# Nanobody substitutions against a bacterial lipoyl-binding domain

The target is the lipoyl-binding domain of the dihydrolipoyllysine-residue succinyltransferase component of the 2-oxoglutarate dehydrogenase complex, from Rickettsia felis. Domains of this family carry a lipoyl group on a lysine and shuttle it between the active sites of their enzyme complex. The binder is a nanobody of 116 residues. Every structure and every outcome described here is computed, with binding judged by a model's score for the interface; nothing is measured, and whether any of these designs binds is unknown.

Target sequence: SVKIIVPSLGESVTEATIAKWYKKEGDPVKTDELLLEIETEKVTLEVNAPCDGTIGKISKTDGANVAVGEEIGEIN

Starting nanobody sequence: QVQLQESGGGLVQAGGSLRLSCVASGRSLDDDLMVWFRQAPGKERKFVAAIYDQVKYRAESVKGRFTISRDNAKNTVHLQMNSLKPEDTAVYYCHSLDLETLEEYWGKGTQVTVSS

Computed backbone of the complex, before any changes:
Amino acid sequence: SVKIIVPSLGESVTEATIAKWYKKEGDPVKTDELLLEIETEKVTLEVNAPCDGTIGKISKTDGANVAVGEEIGEIN
Amino acid sequence: QVQLQESGGGLVQAGGSLRLSCVASGRSLDDDLMVWFRQAPGKERKFVAAIYDQVKYRAESVKGRFTISRDNAKNTVHLQMNSLKPEDTAVYYCHSLDLETLEEYWGKGTQVTVSS
């Protein structure tokens, strides 16, 4: 499986919020498909699927606070 | 010692393209979280795009225009920048985070200037 983690977001940014998942556990996904958005005070970023697959466990859902390096989901 | 070296910046007209490269020495980037940041004069350094393993992350502001990629054989990360706009003018920095040790590495940056 492939793990989705929270990337480094800036020197002054230590946490972020899951803005919205566009997929649910078990959903099929294709390469480059938009999976979720992560939001900070300064930037909204998109997370795109690395490959064709299926959404696995979603560890952090809409509205959750997340930290750099934290696993938030996976693709099988 | 670990060093990150950016290249590929320059002067380009709006609508043009550039491909930035970040080559690492002293460590393998295979398992690192790699990020491109940019800093316009007088502004804070801002997130542009990231790659971890094969998962790609992209700031909404560069949606559809910028693509990050990684060439593990050459220990290099790239940022393909298309449809460039004057607001993309900045110094672009390569950043590496070792998720096991939480050690961070920064390149010295490469200037991108987009003229109208």
């Amino acid at each position: 499986s492939v793990k989705i983690i929270v990337p480094s977001l800036g020197e002054s940014v230590t946490e972020a919020t899951i803005a919205k998942w566009y997929k649910k556990e078990g959903d099929p996904v294709k390469t480059d498909e938009l999976l979720l958005e992560i939001e900070t005070e300064k930037v909204t970023l998109e997370v795109n699927a690395p490959c064709d697959g299926t959404i696995g466990k979603i560890s952090k859902t809409d509205g959750a606070n997340v930290a750099v390096g934290e696993e938030i989901g996976e693709i099988n | 010692q670990v060093q990150l070296q950016e290249s590929g910046g320059g002067l380009v007209q709006a609508g043009g393209s550039l491909r930035l490269s970040c080559v690492a020495s002293g460590r393998s980037l295979d398992d690192d979280l790699m990020v491109w940041f940019r800093q316009a004069p007088g502004k804070e350094r801002k997130f542009v795009a990231a790659i971890y393993d094969q998962v790609k992350y992209r700031a909404e502001s560069v949606k559809g225009r910028f693509t990050i990629s990684r060439d593990n054989a050459k220990n290099t990360v790239h940022l393909q920048m298309n449809s460039l706009k004057p607001e993309d003018t900045a110094v672009y920095y390569c950043h590496s985070l070792d998720l096991e040790t939480l050690e961070e590495y920064w390149g010295k940056g490469t200037q991108v200037t987009v003229s109208s």

Both chains are numbered sequentially from their first residue, so the nanobody numbers do not follow an antibody scheme.

The site on the target combines two strands, V2 to V6 and T44 to N48, with neighbouring loops: P7 to E11, K42 and V43, A49 and P50, D32, and V68 with G69. Its middle is greasy, built around I5, P7, L45 and V47, while charged residues such as E11, K42 and E46 lie around it.

In the starting model, the nanobody's Y57 lies over that greasy middle, with L33, Y52 and L99 against the target's I5. The nanobody's framework contributes too: F37 and F47 cover the P7 to G10 loop, E44 pairs with K42, R45 with E11, and K63 with E46. The backbone of nanobody residues 56, 58 and 60 hydrogen-bonds to the target strand at N48, E46 and T44.

## 1. L102->R

Residue 102 sits in CDR3, and in the starting model its leucine makes no steady contact with the target. The substitution exchanges a greasy side chain for a long, positively charged one. By the score, this mutant and the baseline are level, so the starting design remains the baseline. R102 does gain a hydrogen bond to the backbone of the target's V68. A likely reason for the absence of benefit is that a flexible arginine gives up freedom to make that bond, which offsets it.

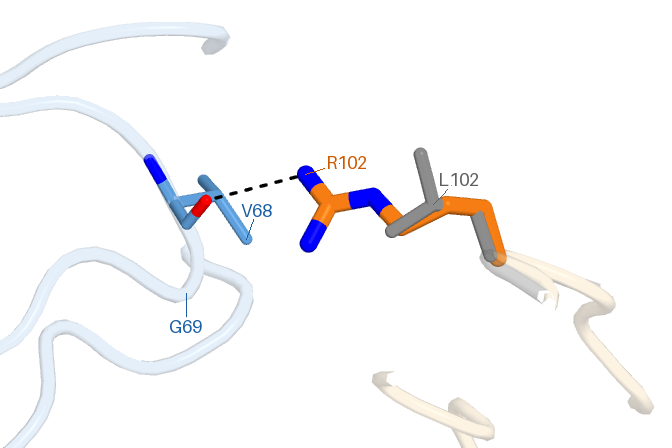
Close-up of L102->R beside target residues V68 and G69, with the old side chain in gray, the new one in orange and the target in blue. Throughout, dashed lines are the polar contacts of just the one model drawn; the discussion ignores those that don't recur across predictions.

## 2. H95->Y

H95, also in CDR3, lies near the target's S8 but makes only marginal contact with it. Tyrosine is larger and keeps both an aromatic ring and a polar group. Computed binding is essentially unchanged, and the baseline stays as it is. Y95 now rests against S8 and hydrogen-bonds to it, so the contacts improve where the score does not. Perhaps one small polar residue offers too little surface for the larger ring to exploit.

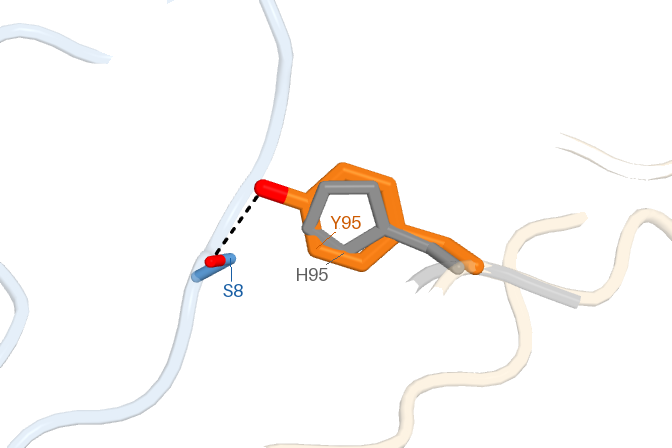
Close-up of H95->Y beside target residue S8.

## 3. Y57->F

Y57 in CDR2 is central to the interface: it covers I5, P7, L45 and V47 of the target, and its side chain hydrogen-bonds to the backbone of I5. Phenylalanine keeps the ring and removes only the hydroxyl. The mutant is inferior by the score, and the baseline keeps its tyrosine. F57 still lies against I5, P7 and V47 and reaches I4, but the hydrogen bond is gone, as is the contact with L45. Nearby, the nanobody's A50 gains P7 while L33 loses S8. Losing the hydroxyl's bond in a mostly greasy patch probably contributes to the drop.

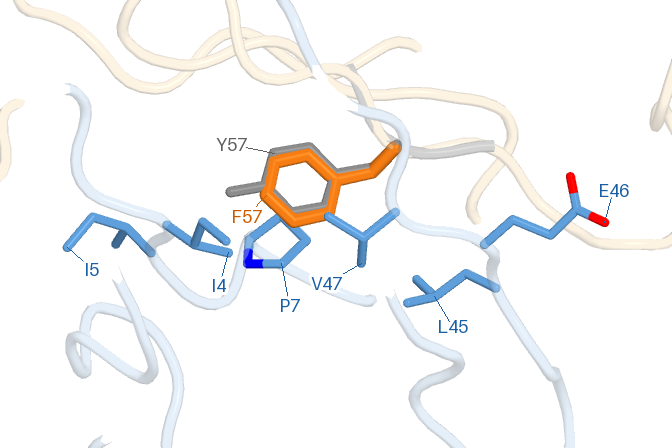
Close-up of Y57->F beside target residues I4, I5, P7, L45, E46 and V47.

## 4. V35->H

V35 is in CDR1, where it scarcely meets the target's S8. Histidine brings a larger, polar, aromatic side chain to the same spot. This mutant is superior by the score and becomes the new baseline. H35 lies against P7 and S8 and hydrogen-bonds to the backbone of S8. A50 of the nanobody also meets P7, while L33 no longer touches S8. The probable reason is that histidine offers both ring surface for the proline and a polar group for the loop backbone, whereas valine has only a small greasy surface.

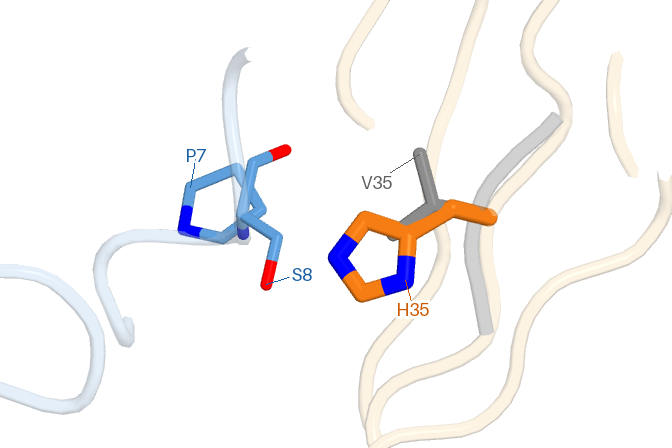
Close-up of V35->H beside target residues P7 and S8.

## 5. K56->Y

The baseline now carries H35. Its K56, in CDR2, contacts the target through its backbone, which hydrogen-bonds with N48. Tyrosine replaces a flexible positive charge with a neutral ring. Computed binding goes down, and K56 is retained. Yet the contact list grows: Y56 keeps the backbone bond to N48, lies against N48 and D32, and hydrogen-bonds to D32. The contacts therefore do not explain the loss; one possibility is that a positive charge is worth more than a neutral ring near the acidic D32.

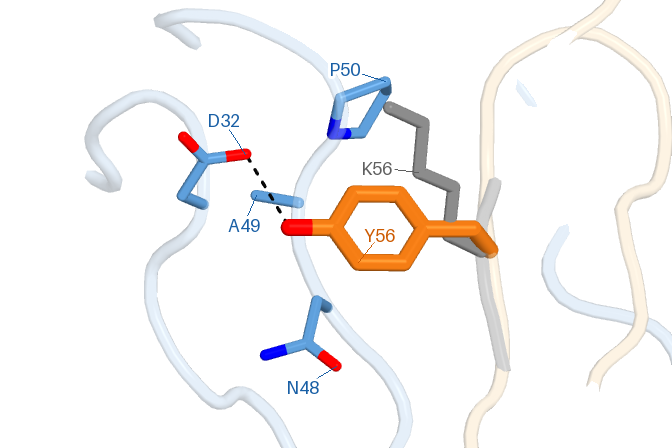
Close-up of K56->Y beside target residues D32, N48, A49 and P50.

## 6. Y57->S

Y57 still covers I5, P7, L45 and V47 and holds its hydrogen bond to the backbone of I5. Serine retains a hydroxyl but removes the whole ring. The mutant is inferior by a large margin, and Y57 stays. The model does not place S57 reliably, so its new contacts cannot be read. Even so, the likely cause is plain: a tiny polar side chain cannot cover the greasy surface that the ring occupied.

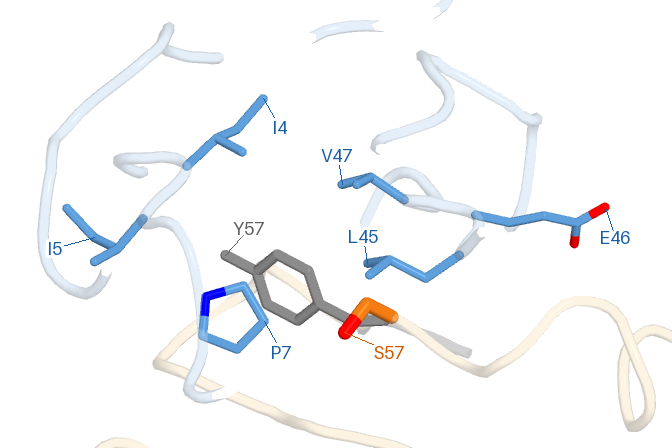
Close-up of Y57->S, laid onto the earlier design's pose, beside target residues I4, I5, P7, L45, E46 and V47.

## 7. Y57->F on the H35 baseline

The phenylalanine substitution recurs, now with H35 present. As before, what it removes is the tyrosine hydroxyl and its bond to the backbone of I5. This time the score barely separates mutant from baseline, and the tyrosine is kept. F57 lies against I4, P7, L45 and V47. Unlike in the original background, the contact with L45 survives, which may be why losing the hydroxyl costs less here.

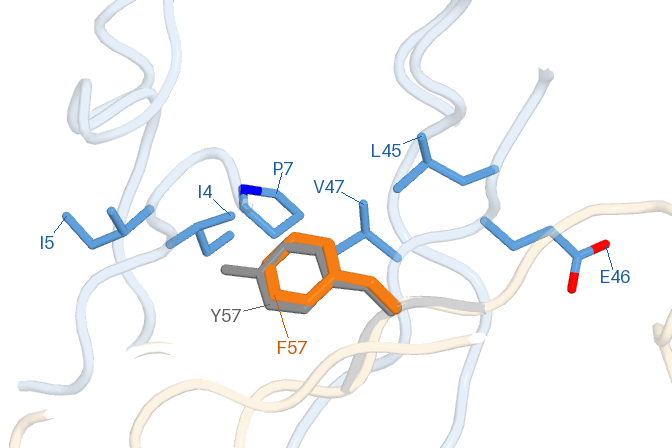
Close-up of Y57->F beside target residues I4, I5, P7, L45, E46 and V47.

## 8. H95->R

H95 remains at the edge of S8, with little contact. Arginine is longer and carries a full positive charge. Computed binding falls steeply, and the baseline is unchanged. R95 does hydrogen-bond to S8, so the listed contacts give no account of so large a drop. The added length and charge may carry a cost that they do not show.

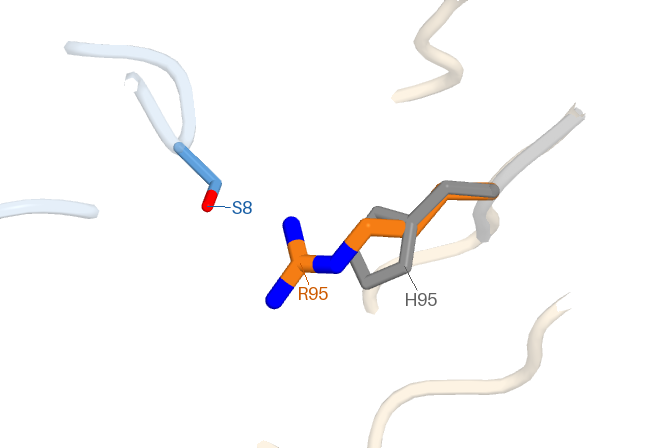
Close-up of H95->R beside target residue S8.

## 9. V55->W

V55, in CDR2, is a compact side chain resting against the target's I4 and P50. Tryptophan is far bulkier. The mutant is much inferior by the score, so V55 stays. This happens despite a broad new set of contacts: W55 spreads over V2, K3, I4, L35, V47, N48, P50 and I75, and hydrogen-bonds to the backbone of K3. What disappears is the backbone hydrogen bond between the neighbouring K56 and N48. Fitting so large a side chain probably disturbs the local arrangement of CDR2, and the extra surface does not repay it.

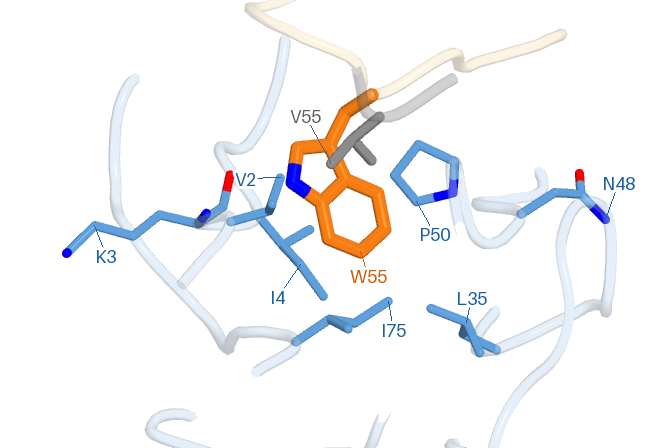
Close-up of V55->W beside target residues V2, K3, I4, L35, N48, P50 and I75.

## 10. A59->V

A59, towards the end of CDR2, lies close to V43, T44 and L45 of the target with only slight contact. Valine adds a little greasy bulk. By the score the mutant is inferior, and alanine remains. V59 now presses against V43, a match of like with like that might be expected to help. The contacts show no loss, so crowding in a tight space is only a tentative explanation.

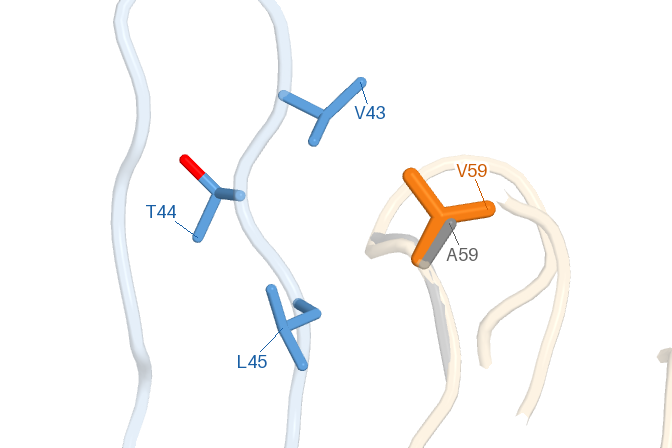
Close-up of A59->V beside target residues V43, T44 and L45.

## 11. L33->I

In the current baseline L33, in CDR1, rests against P7. Isoleucine has the same size and greasiness but branches closer to the backbone. Computed binding goes up, and I33 joins H35 in the new baseline. I33 touches both I5 and P7, although F47 of the nanobody loses its own contact with P7. The altered shape of the side chain probably suits this greasy patch better.

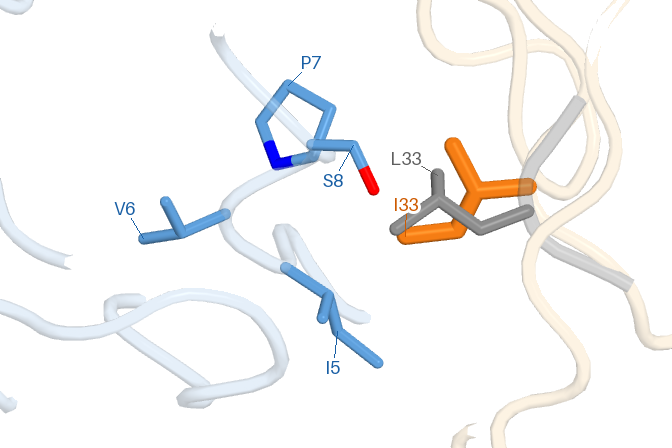
Close-up of L33->I beside target residues I5, V6, P7 and S8.

## 12. Y57->F on the I33 and H35 baseline

With both CDR1 changes in place, Y57 makes the same contacts as before: I5, P7, L45 and V47, plus the hydrogen bond to the backbone of I5. Removing the hydroxyl once more leaves the score about level, and the tyrosine stays. F57 again gives up that bond and lies against I4, P7, L45 and V47. Here too L45 remains covered, consistent with the ring supplying most of this residue's predicted value.

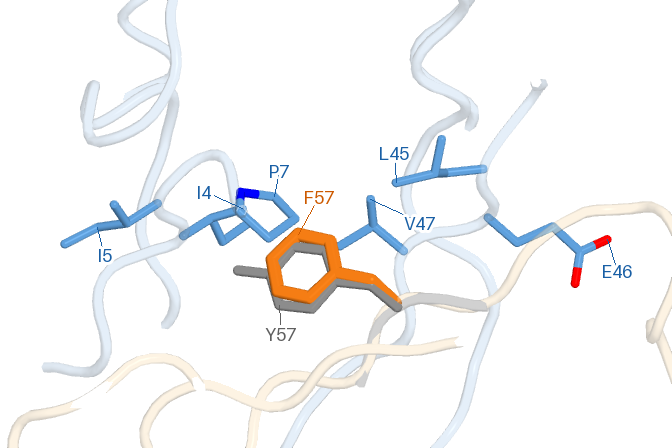
Close-up of Y57->F beside target residues I4, I5, P7, L45, E46 and V47.

## 13. K56->Y on the I33 and H35 baseline

K56 still pairs with N48 through its backbone. Swapping its side chain for tyrosine again gives an inferior score, so the lysine is kept. Y56 makes the same contacts with D32 and N48 as in the earlier background, and V55 additionally gains I4. More contact again accompanies weaker predicted binding. The loss of positive charge near D32 remains a plausible reason, not an established one.

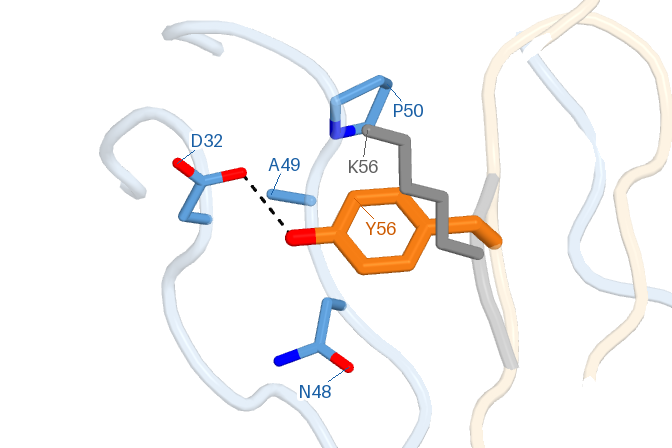
Close-up of K56->Y beside target residues D32, N48, A49 and P50.

## 14. L97->Q

L97 is a CDR3 residue that only grazes S8 and V68. Glutamine is of similar size but polar. The mutant is inferior by the score, and leucine stays. Q97 grazes the same two residues, so the contacts do not explain the result. The loss of greasy character is the simplest candidate.

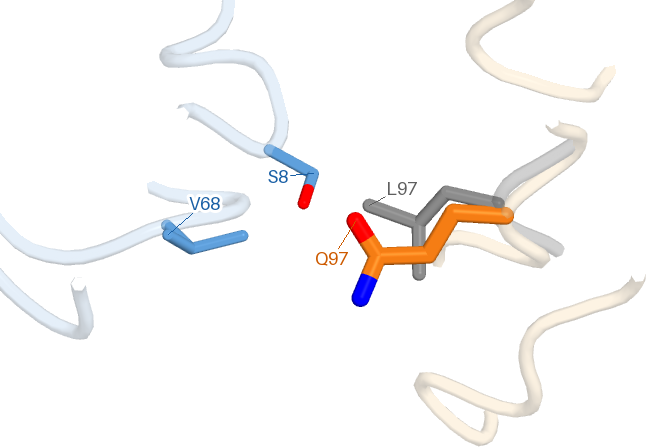
Close-up of L97->Q beside target residues S8 and V68.

## 15. L97->H

The same leucine, with the same slight contacts to S8 and V68, gives way to histidine, which is polar and aromatic. Computed binding drops here as well, leaving the baseline unaltered. H97 gains a hydrogen bond to S8, while the salt bridge between the nanobody's R45 and the target's E11 is lost. As with glutamine, a polar side chain seems a poor substitute for leucine at this position.

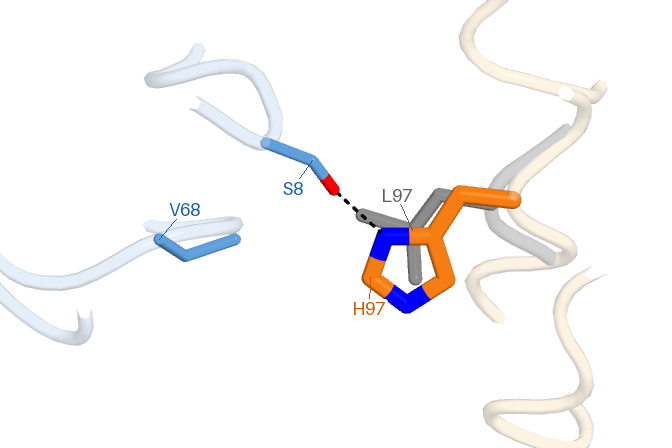
Close-up of L97->H beside target residues S8 and V68.

## 16. Y52->H + R58->Y

Two CDR2 substitutions arrive together. In the baseline, Y52 lies against I5, and R58 contacts E46 through a backbone hydrogen bond. The double mutant is superior by the score and becomes the baseline. H52 still touches I5, and Y58 keeps the backbone bond to E46. Elsewhere, K56 forms a salt bridge with D32, A50 loses P7, and the nanobody's E60 comes near E46, a pairing of two negative charges. The new salt bridge may help, but neither substitution was modelled alone, so the gain belongs to the pair.

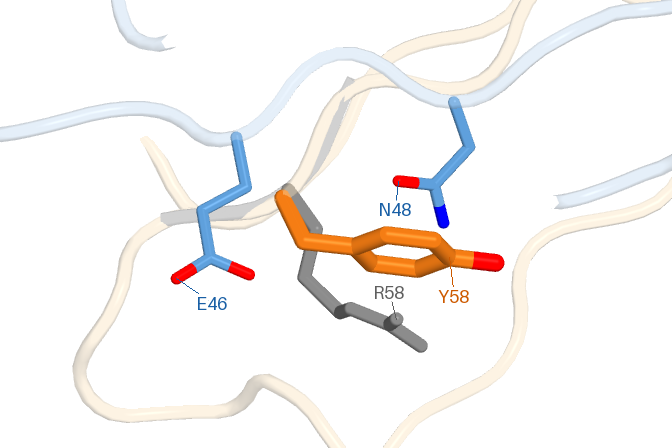
Close-up of R58->Y, one of the two substitutions, beside target residues E46 and N48.

## The best design

The double mutant is the overall best, carrying L33->I, V35->H, Y52->H and R58->Y. It is far superior to the starting design by the score, and its interface is modelled with confidence.

Final nanobody sequence: QVQLQESGGGLVQAGGSLRLSCVASGRSLDDDIMHWFRQAPGKERKFVAAIHDQVKYYAESVKGRFTISRDNAKNTVHLQMNSLKPEDTAVYYCHSLDLETLEEYWGKGTQVTVSS

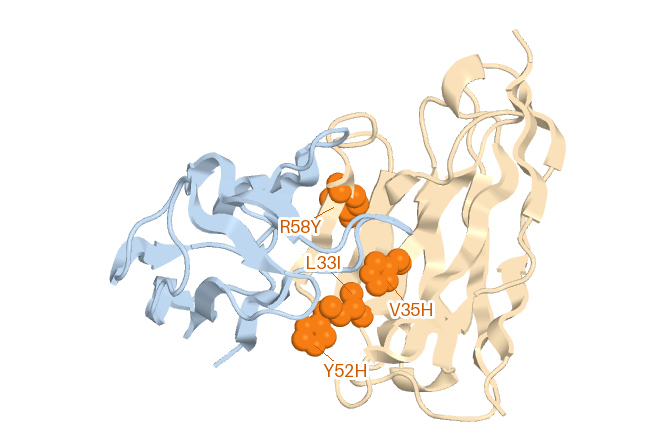
The whole final complex, with the target in pale blue, the nanobody in pale orange and the side chains that differ from the start as orange spheres.

## What this target wants from a binder

The predictions favor a greasy, aromatic centre. Position 57 needs a ring over P7 and V47: serine is heavily penalized, while phenylalanine costs something in the original background and almost nothing once H35 is present. At position 33, isoleucine is preferred to leucine against I5 and P7. At 35, histidine, which can meet both P7 and the backbone of S8, is preferred to valine.

Around that centre, fit and charge matter more than the number of contacts. Position 56 favors lysine over tyrosine in both backgrounds tried, 55 favors valine over tryptophan, and 59 favors alanine over valine. In CDR3, 97 favors leucine over either polar replacement; 95 accepts histidine or, in the original background, tyrosine, but not arginine; and 102 appears indifferent to the one change made there. Histidine at 52 and tyrosine at 58 are favored only as a pair.

The framework contacts, F37 and F47 on the P7 to G10 loop and the charged pairs made by E44, R45 and K63, persist in the final model but were never varied, so their value is inferred from contacts alone. E60, close to the acidic E46, is an untested possible weakness. The main things to avoid are losing the ring at 57, forcing bulk into 55 or 59, and assuming that an added hydrogen bond must improve predicted binding.